Interviewer: The target is arsenate reductase from Flammeovirgaceae: MKPNQFIYNGKKLLDKKLLGYAKAVNMDFSEKDIAKNNITPSQLFELSDKLDKKLIDMIYINIPEMDLIDVSQSYSDYDIATLVVNNPNILRTPIVYLEDEPFIADDIMDINKIGELAQ

The starting minibinder is: SNLTRAERKARRRANIAELRELLRELREIRAERPELISQDVVEAVADQIAKAARIAESEDEEKLRELDRLIAINVRTLRRLIRERRQ

Designer: All structures and binding changes here are computed predictions, not measurements.

Interviewer: The binder's Asp40 rests against target Lys17, while Thr77 only grazes target Tyr21, Val25 and Gly115. What does Asp40→Tyr + Thr77→Ile do to binding?

Designer: It strengthens predicted binding, making this the current lead. Tyr40 lies across target Leu13, Lys16 and Lys17, and Ile77 meets target Gly115 and Gln119. The added nonpolar contact may outweigh the loss of binder Glu43's salt bridge to Lys17, though neither substitution can be credited alone.

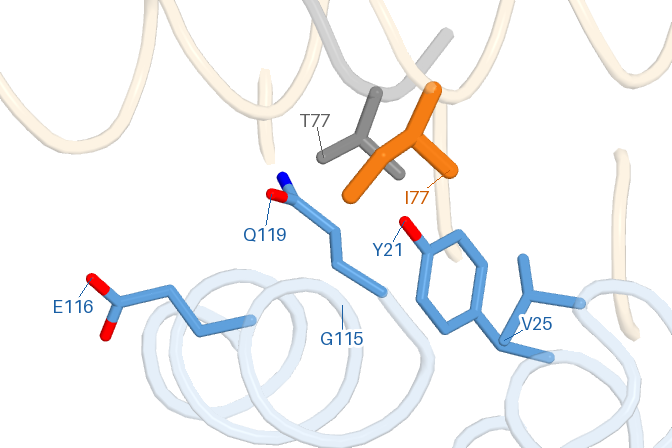
Thr77→Ile near target Tyr21, Val25, Gly115 and Gln119, with the old side chain gray, the new one orange and target residues blue. The close-ups each come from a single predicted structure, whose polar contacts are dashed; the discussion ignores those that don't recur across predictions.

Interviewer: Ala44 touches target Lys17, Arg69 forms a salt bridge with target Glu116, and Leu81 touches target Ala24. Assess whether Ala44→Leu + Arg69→Lys + Leu81→Tyr is likely to gain or lose affinity.

Designer: Likely to lose a great deal. No reliable complex emerges, so there are no contacts to explain it.

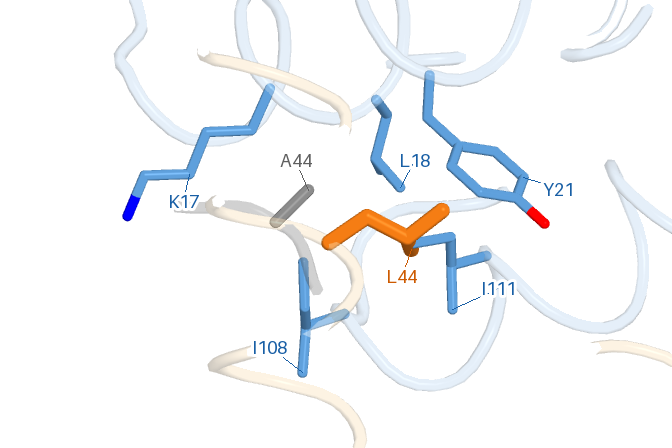
Ala44→Leu overlaid on the earlier pose, near target Lys17, Tyr21 and Ile108.

Interviewer: Gln48 contacts target Met109 and Ile111, Leu70 target Asn112, and Ile77 target Gly115 and Gln119. Would swapping in Gln48→Val + Leu70→His + Ile77→Trp be an upgrade?

Designer: No, a large predicted downgrade. Yet Val48 adds target Ile108, His70 hydrogen-bonds to Asn112, and Trp77 reaches target Val25 and Ala118 and bonds to Gly115's backbone. These contacts don't explain the loss, although tryptophan may be too bulky here.

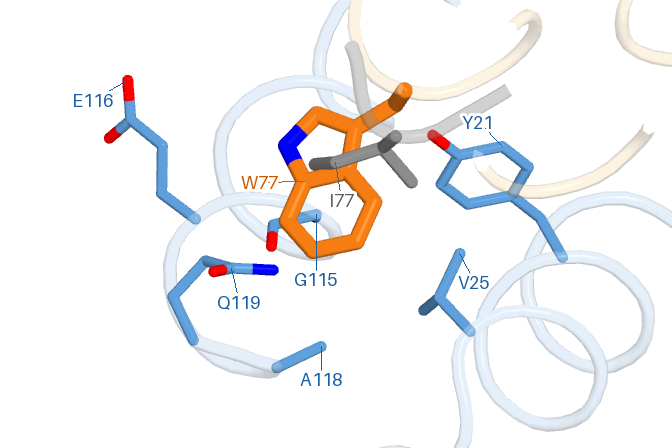
Ile77→Trp near target Val25, Gly115, Ala118 and Gln119.

Interviewer: Glu43 and Ala44 both touch target Lys17, and Arg76 has no consistent partner. Would Glu43→Tyr + Ala44→Glu + Arg76→Thr be a step backward?

Designer: Yes, predicted binding worsens sharply, and the binder's placement becomes uncertain. Glutamate beside a lysine sounds attractive, but position 44 may lack room for it.

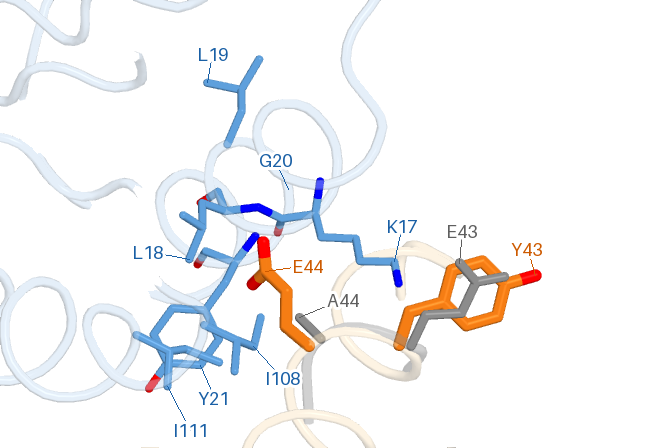
Ala44→Glu + Glu43→Tyr overlaid on the earlier pose, near target Lys17, Gly20 and Tyr21.

Interviewer: Ala44 sits against target Lys17, Gln48 against target Met109 and Ile111, and Ile73 against target Glu116. Is Ala44→Trp + Gln48→Trp + Ile73→Glu predicted to bind more strongly?

Designer: No, it appears to bind much more weakly. Trp44 additionally reaches target Tyr21, Ile108 and Ile111, and Trp48 hydrogen-bonds to target Asn112. However, Glu73 brings negative charge close to Glu116, and binder Ile77 and Arg85 lose contacts. Repulsion and crowding are both plausible.

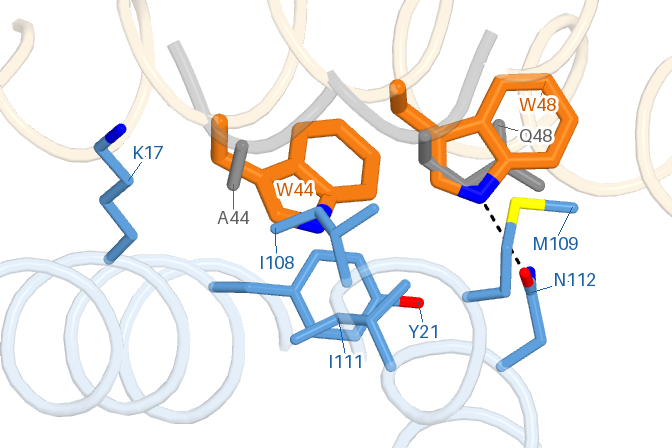
Ala44→Trp + Gln48→Trp near target Lys17, Tyr21, Ile108 and Asn112.

Interviewer: Arg80 just brushes target Gln119, as Glu84 does target Asn26. What does Arg80→Glu + Glu84→Asp do?

Designer: It greatly weakens predicted binding. The binder shifts, and neither new residue keeps a steady contact. Losing such light contacts explains little, though the charge reversal could matter.

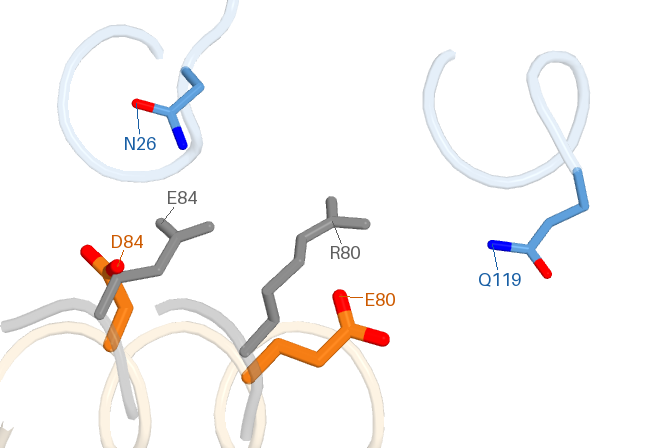
Arg80→Glu + Glu84→Asp with target Asn26 and Gln119.

Interviewer: Ala44 meets target Lys17, and Leu81 meets target Ala24. Is Ala44→Lys + Leu81→Asn likely to gain or lose affinity?

Designer: Likely to lose heavily, with no dependable docking predicted. Lysine may crowd position 44, while polar asparagine probably suits Ala24's methyl group less well than leucine does.

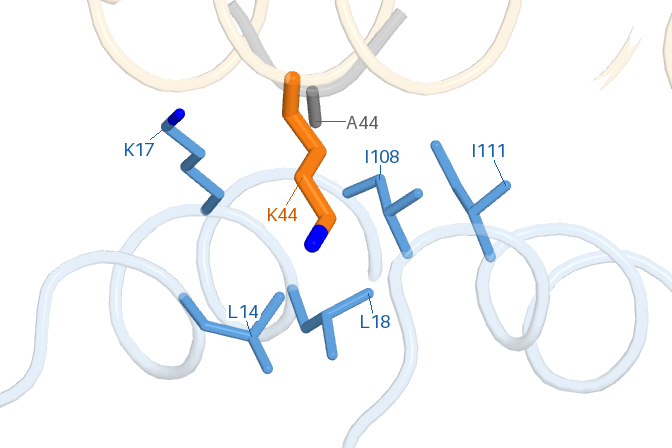
Ala44→Lys overlaid on the earlier pose, near target Lys17, Leu18 and Ile108.

Interviewer: Arg76 makes no lasting contact, and Leu78 skims target Tyr21. Suppose someone swaps in Arg76→Leu + Leu78→Ala. Is that an upgrade?

Designer: No, a steep predicted downgrade. Neither new residue holds the target, the binder moves, and its Arg69 and Ile73 let go of target Glu116. Perhaps Leu78 helps brace the binder's third helix.

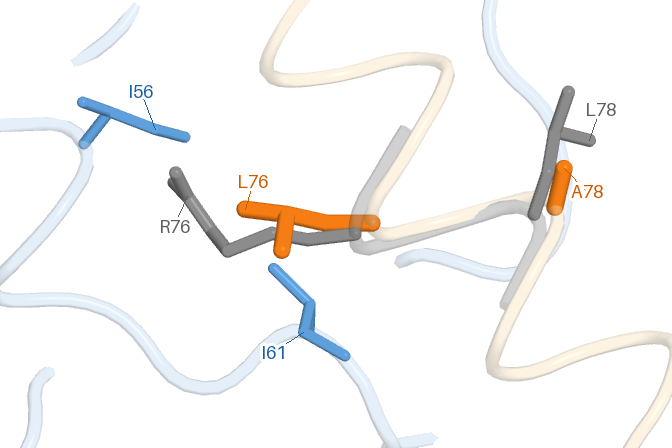
Arg76→Leu + Leu78→Ala, with the old binder overlaid on the new pose, near target Ile56 and Ile61.

Interviewer: Ala52 grazes target Met109, Leu70 touches target Asn112, and Asn74 hydrogen-bonds to target Tyr21. Would Ala52→Ser + Leu70→Gly + Asn74→Gln be a step backward?

Designer: No, a predicted step forward, and this becomes the current lead. Ser52 still grazes Met109, Gly70 hardly reaches Asn112, and the longer Gln74 keeps its hydrogen bond while also resting against Tyr21. Removing leucine might let the helix settle closer, but the contributions can't be separated.

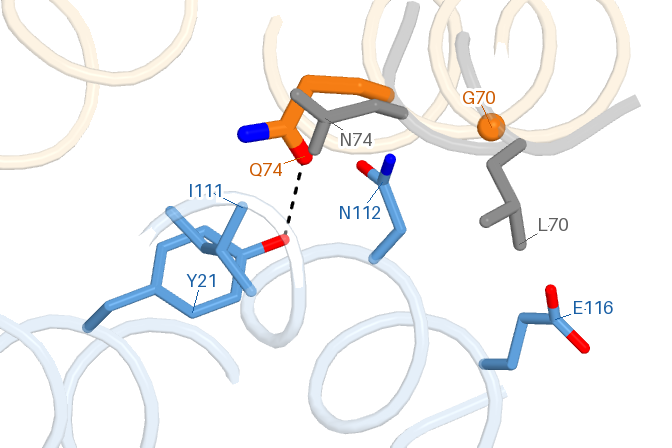
Asn74→Gln + Leu70→Gly near target Tyr21, Ile111 and Asn112.

Interviewer: Gln48 now hydrogen-bonds to target Asn112 besides touching Met109 and Ile111. Arg69 pairs with target Glu116, and Leu78 skims target Tyr21. Is Gln48→Phe + Arg69→Tyr + Leu78→Phe predicted to bind more strongly?

Designer: No, it appears comparable, so the current lead stays. Phe48 covers the same patch without the hydrogen bond, Tyr69 hydrogen-bonds to Glu116, and Phe78 leans on Tyr21. Binder Gln74 gains bonds while Arg85 loses one, so the trades may cancel.

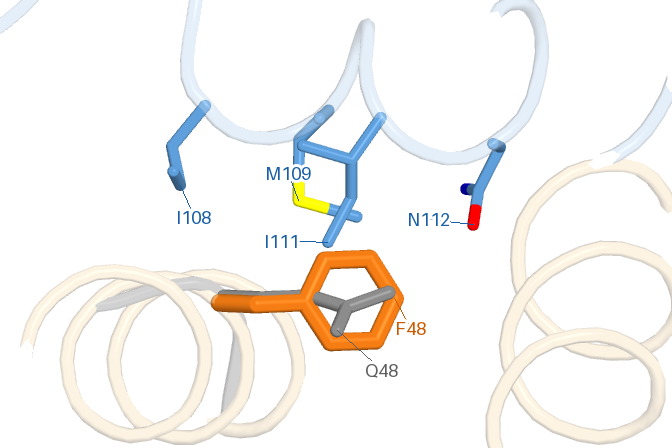
Gln48→Phe near target Met109, Ile111 and Asn112.

Interviewer: Glu43 and Ala44 contact target Lys17, and Arg85 hydrogen-bonds to target Ala24's backbone. What does Glu43→Asp + Ala44→Gln + Arg85→His do?

Designer: It weakens predicted binding severely, leaving no trustworthy arrangement. Position 44 grows again, and histidine may be too short to replace arginine's bond.

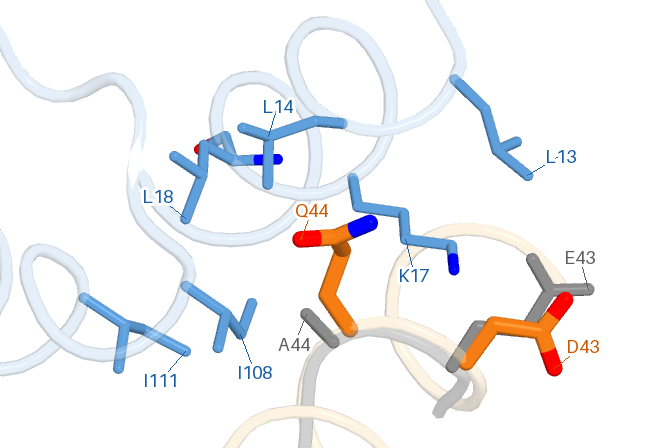
Ala44→Gln + Glu43→Asp overlaid on the earlier pose, near target Leu13, Lys17 and Ile108.

Interviewer: Tyr40 spans target Leu13, Lys16 and Lys17, and Glu43 and Ala44 also touch that last lysine. Assess the likely affinity of Tyr40→Glu + Glu43→Arg + Ala44→Glu.

Designer: Likely much lower, and the complex is too uncertain to read. Arg43 could repel Lys17, and Glu44 may not fit.

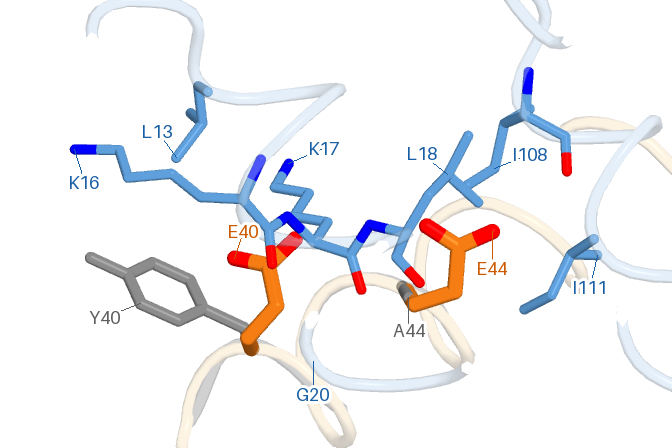
Ala44→Glu + Tyr40→Glu overlaid on the earlier pose, near target Leu13, Lys16 and Lys17.

Interviewer: Leu67 brushes target Met109, Ile73 touches target Glu116, and Leu81 touches target Ala24. Would Leu67→Ile + Ile73→Leu + Leu81→Asp be an upgrade?

Designer: No, a major predicted downgrade, without a credible bound position. The first two substitutions are chemically mild, so suspicion falls on placing aspartate's charge at a nonpolar contact.

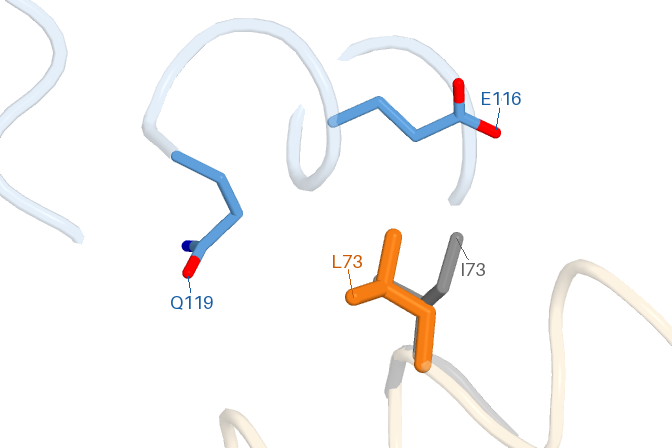
Ile73→Leu overlaid on the earlier pose, near target Glu116 and Gln119.

Interviewer: Gln74 bonds to and rests on target Tyr21, while Leu81 meets target Ala24. Would Gln74→Arg + Leu81→Thr be a step backward?

Designer: Yes, predicted binding worsens greatly. The binder shifts, neither new residue holds a contact, and its Gln48 and Arg69 lose their bonds to target Asn112 and Glu116. Arginine may be too long and threonine too short.

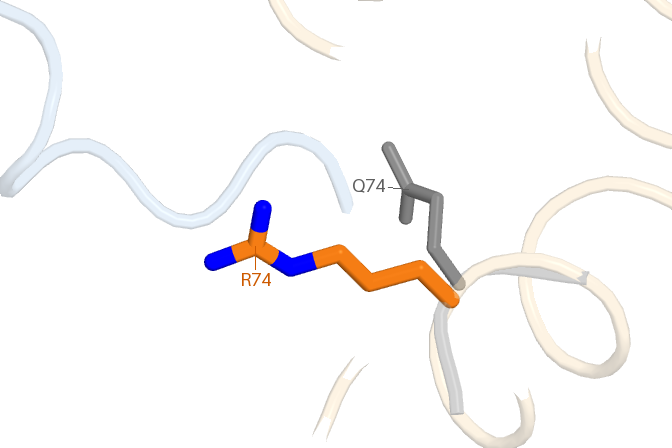
Gln74→Arg, with the old binder overlaid on the new pose and no target residue near enough to draw.

Interviewer: Ala44 touches target Lys17, Ile77 touches target Gly115 and Gln119, and Arg80 hydrogen-bonds to that glutamine. Is Ala44→Ile + Ile77→Phe + Arg80→Val predicted to bind more strongly?

Designer: No, it appears far weaker. Ile44 adds target Leu18, Tyr21, Ile108 and Ile111, and Phe77 adds target Glu116. But Val80 has no steady partner, and binder Tyr40, Val41 and Ile55 lose contacts, suggesting that the extra bulk props the surfaces apart.

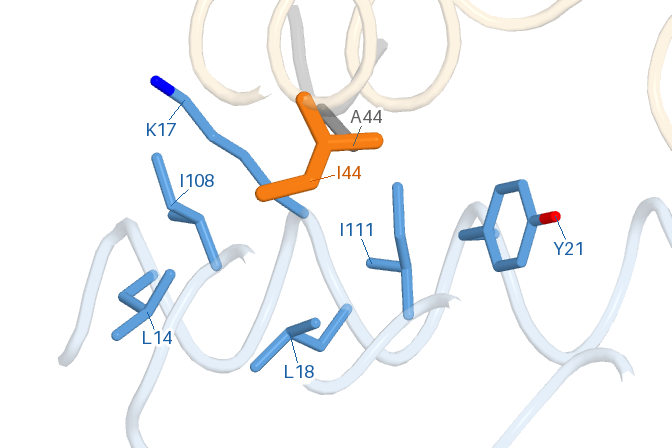
Ala44→Ile near target Lys17, Leu18, Tyr21, Ile108 and Ile111.

Interviewer: Lys51 forms a salt bridge with target Asp107 and lies along Ile108 and Met109. Ile73 touches target Glu116, and Leu81 target Ala24. What does Lys51→Tyr + Ile73→Tyr + Leu81→Arg do?

Designer: It weakens predicted binding substantially. Tyr51 keeps the nonpolar contacts but cannot form the salt bridge, Tyr73 extends to target Gln119, and Arg81 leaves Ala24 for target Asn26. Binder Gln48 and Ile55 also lose Met109. Any of those losses could contribute.

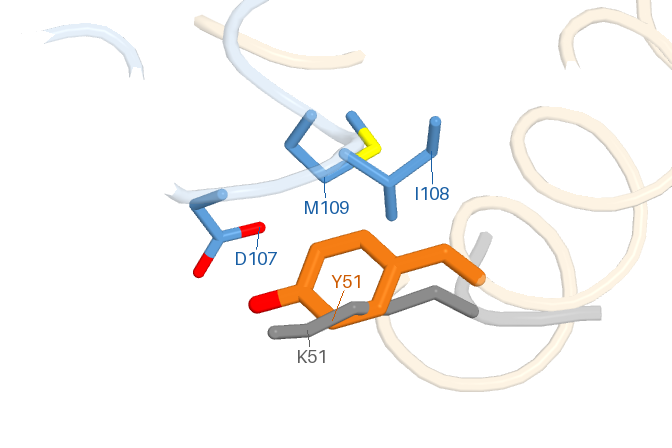
Lys51→Tyr near target Asp107, Ile108 and Met109.

Interviewer: Tyr40 covers target Leu13, Lys16 and Lys17, and Gln48 contacts target Met109, Ile111 and Asn112. Is Tyr40→Asp + Gln48→Asn likely to gain or lose affinity?

Designer: Likely neither; affinity probably holds, and the current lead stays. Asp40 touches only Lys16, but binder Glu43 regains its salt bridge to Lys17. Asn48 hydrogen-bonds to Asn112 and target Ile108's backbone, and binder Gln74 bonds to Ile111's backbone. Polar contacts may be compensating for the lost ring.

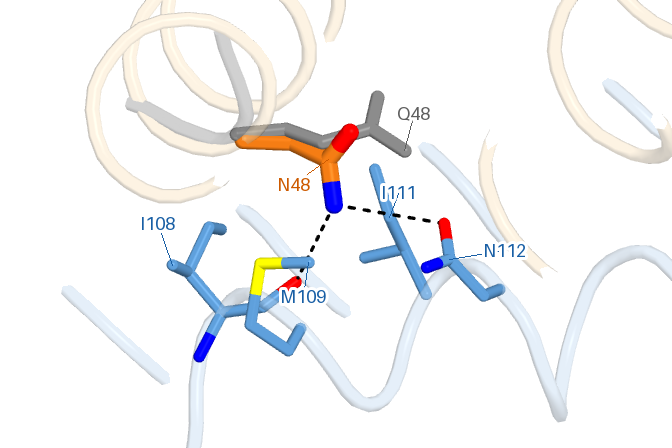
Gln48→Asn near target Ile108, Ile111 and Asn112.

Interviewer: Glu25, on the binder's first helix, has no stable target contact. Gln48 meets target Met109, Ile111 and Asn112, and Ile77 meets target Gly115 and Gln119. Would Glu25→Asp + Gln48→His + Ile77→Val be an upgrade?

Designer: No, more of a wash in the predictions, and it isn't carried forward. Asp25 likewise finds no partner, His48 preserves the contacts and the Asn112 hydrogen bond, and Val77 keeps its neighbors while adding target Val25. The chemistry probably changes too little to matter.

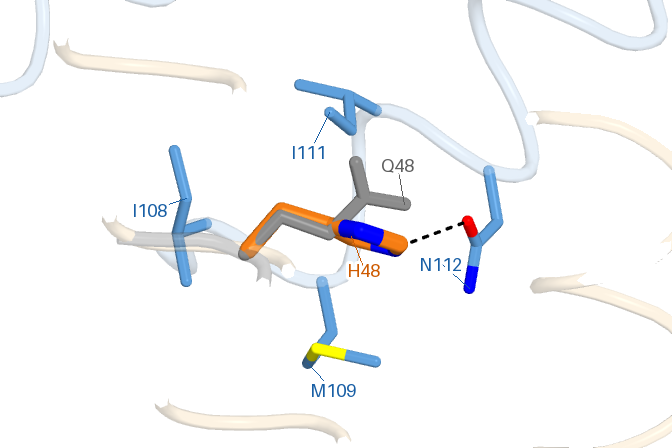
Gln48→His near target Met109, Ile111 and Asn112.

Interviewer: Which design is best overall?

Designer: The one carrying Asp40→Tyr + Ala52→Ser + Leu70→Gly + Asn74→Gln + Thr77→Ile. It is predicted to bind far better than the start, with a confidently modelled interface.

Its sequence is: SNLTRAERKARRRANIAELRELLRELREIRAERPELISQYVVEAVADQIAKSARIAESEDEEKLRELDRGIAIQVRILRRLIRERRQ

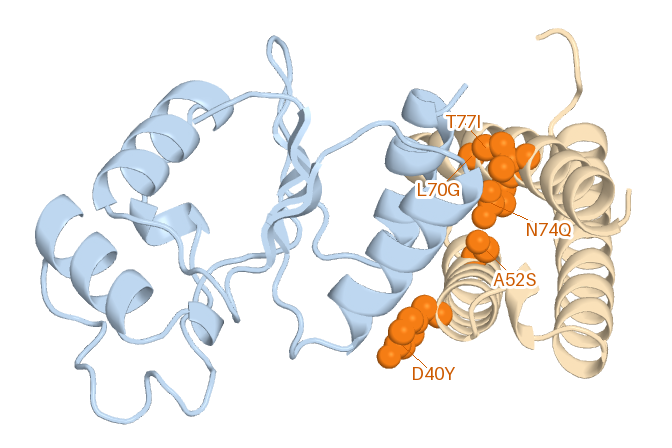
The final complex, with the target pale blue, the binder pale orange and side chains that differ from the start as orange spheres.

Interviewer: What does this target want from a binder?

Designer: The predictions favor close contact from the binder's second and third helices, though substitutions always come in groups, so each preference is an inference.

On the second helix, they favor a small Ala44 against target Lys17, with Asp47 and Lys51 forming salt bridges to target Lys17 and Asp107. Tyr40 covers the target's nearby leucine and lysines, although aspartate holds up there alongside Asn48. Position 48, facing target Met109, Ile111 and Asn112, is fairly tolerant: glutamine, asparagine, histidine and phenylalanine all appear in comparable designs.

On the third helix, they favor Gln74 at target Tyr21, compact isoleucine or valine at 77 against target Gly115, and nonpolar Leu81 on target Ala24. Arg69 and Ile73 engage target Glu116, while Arg80 and Arg85 supply hydrogen bonds.

The predictions argue against enlarging Ala44, replacing Leu81, putting aromatics at 77 or bringing negative charge to 73 or 80. Extra contacts from a bigger side chain are no guarantee of better predicted binding.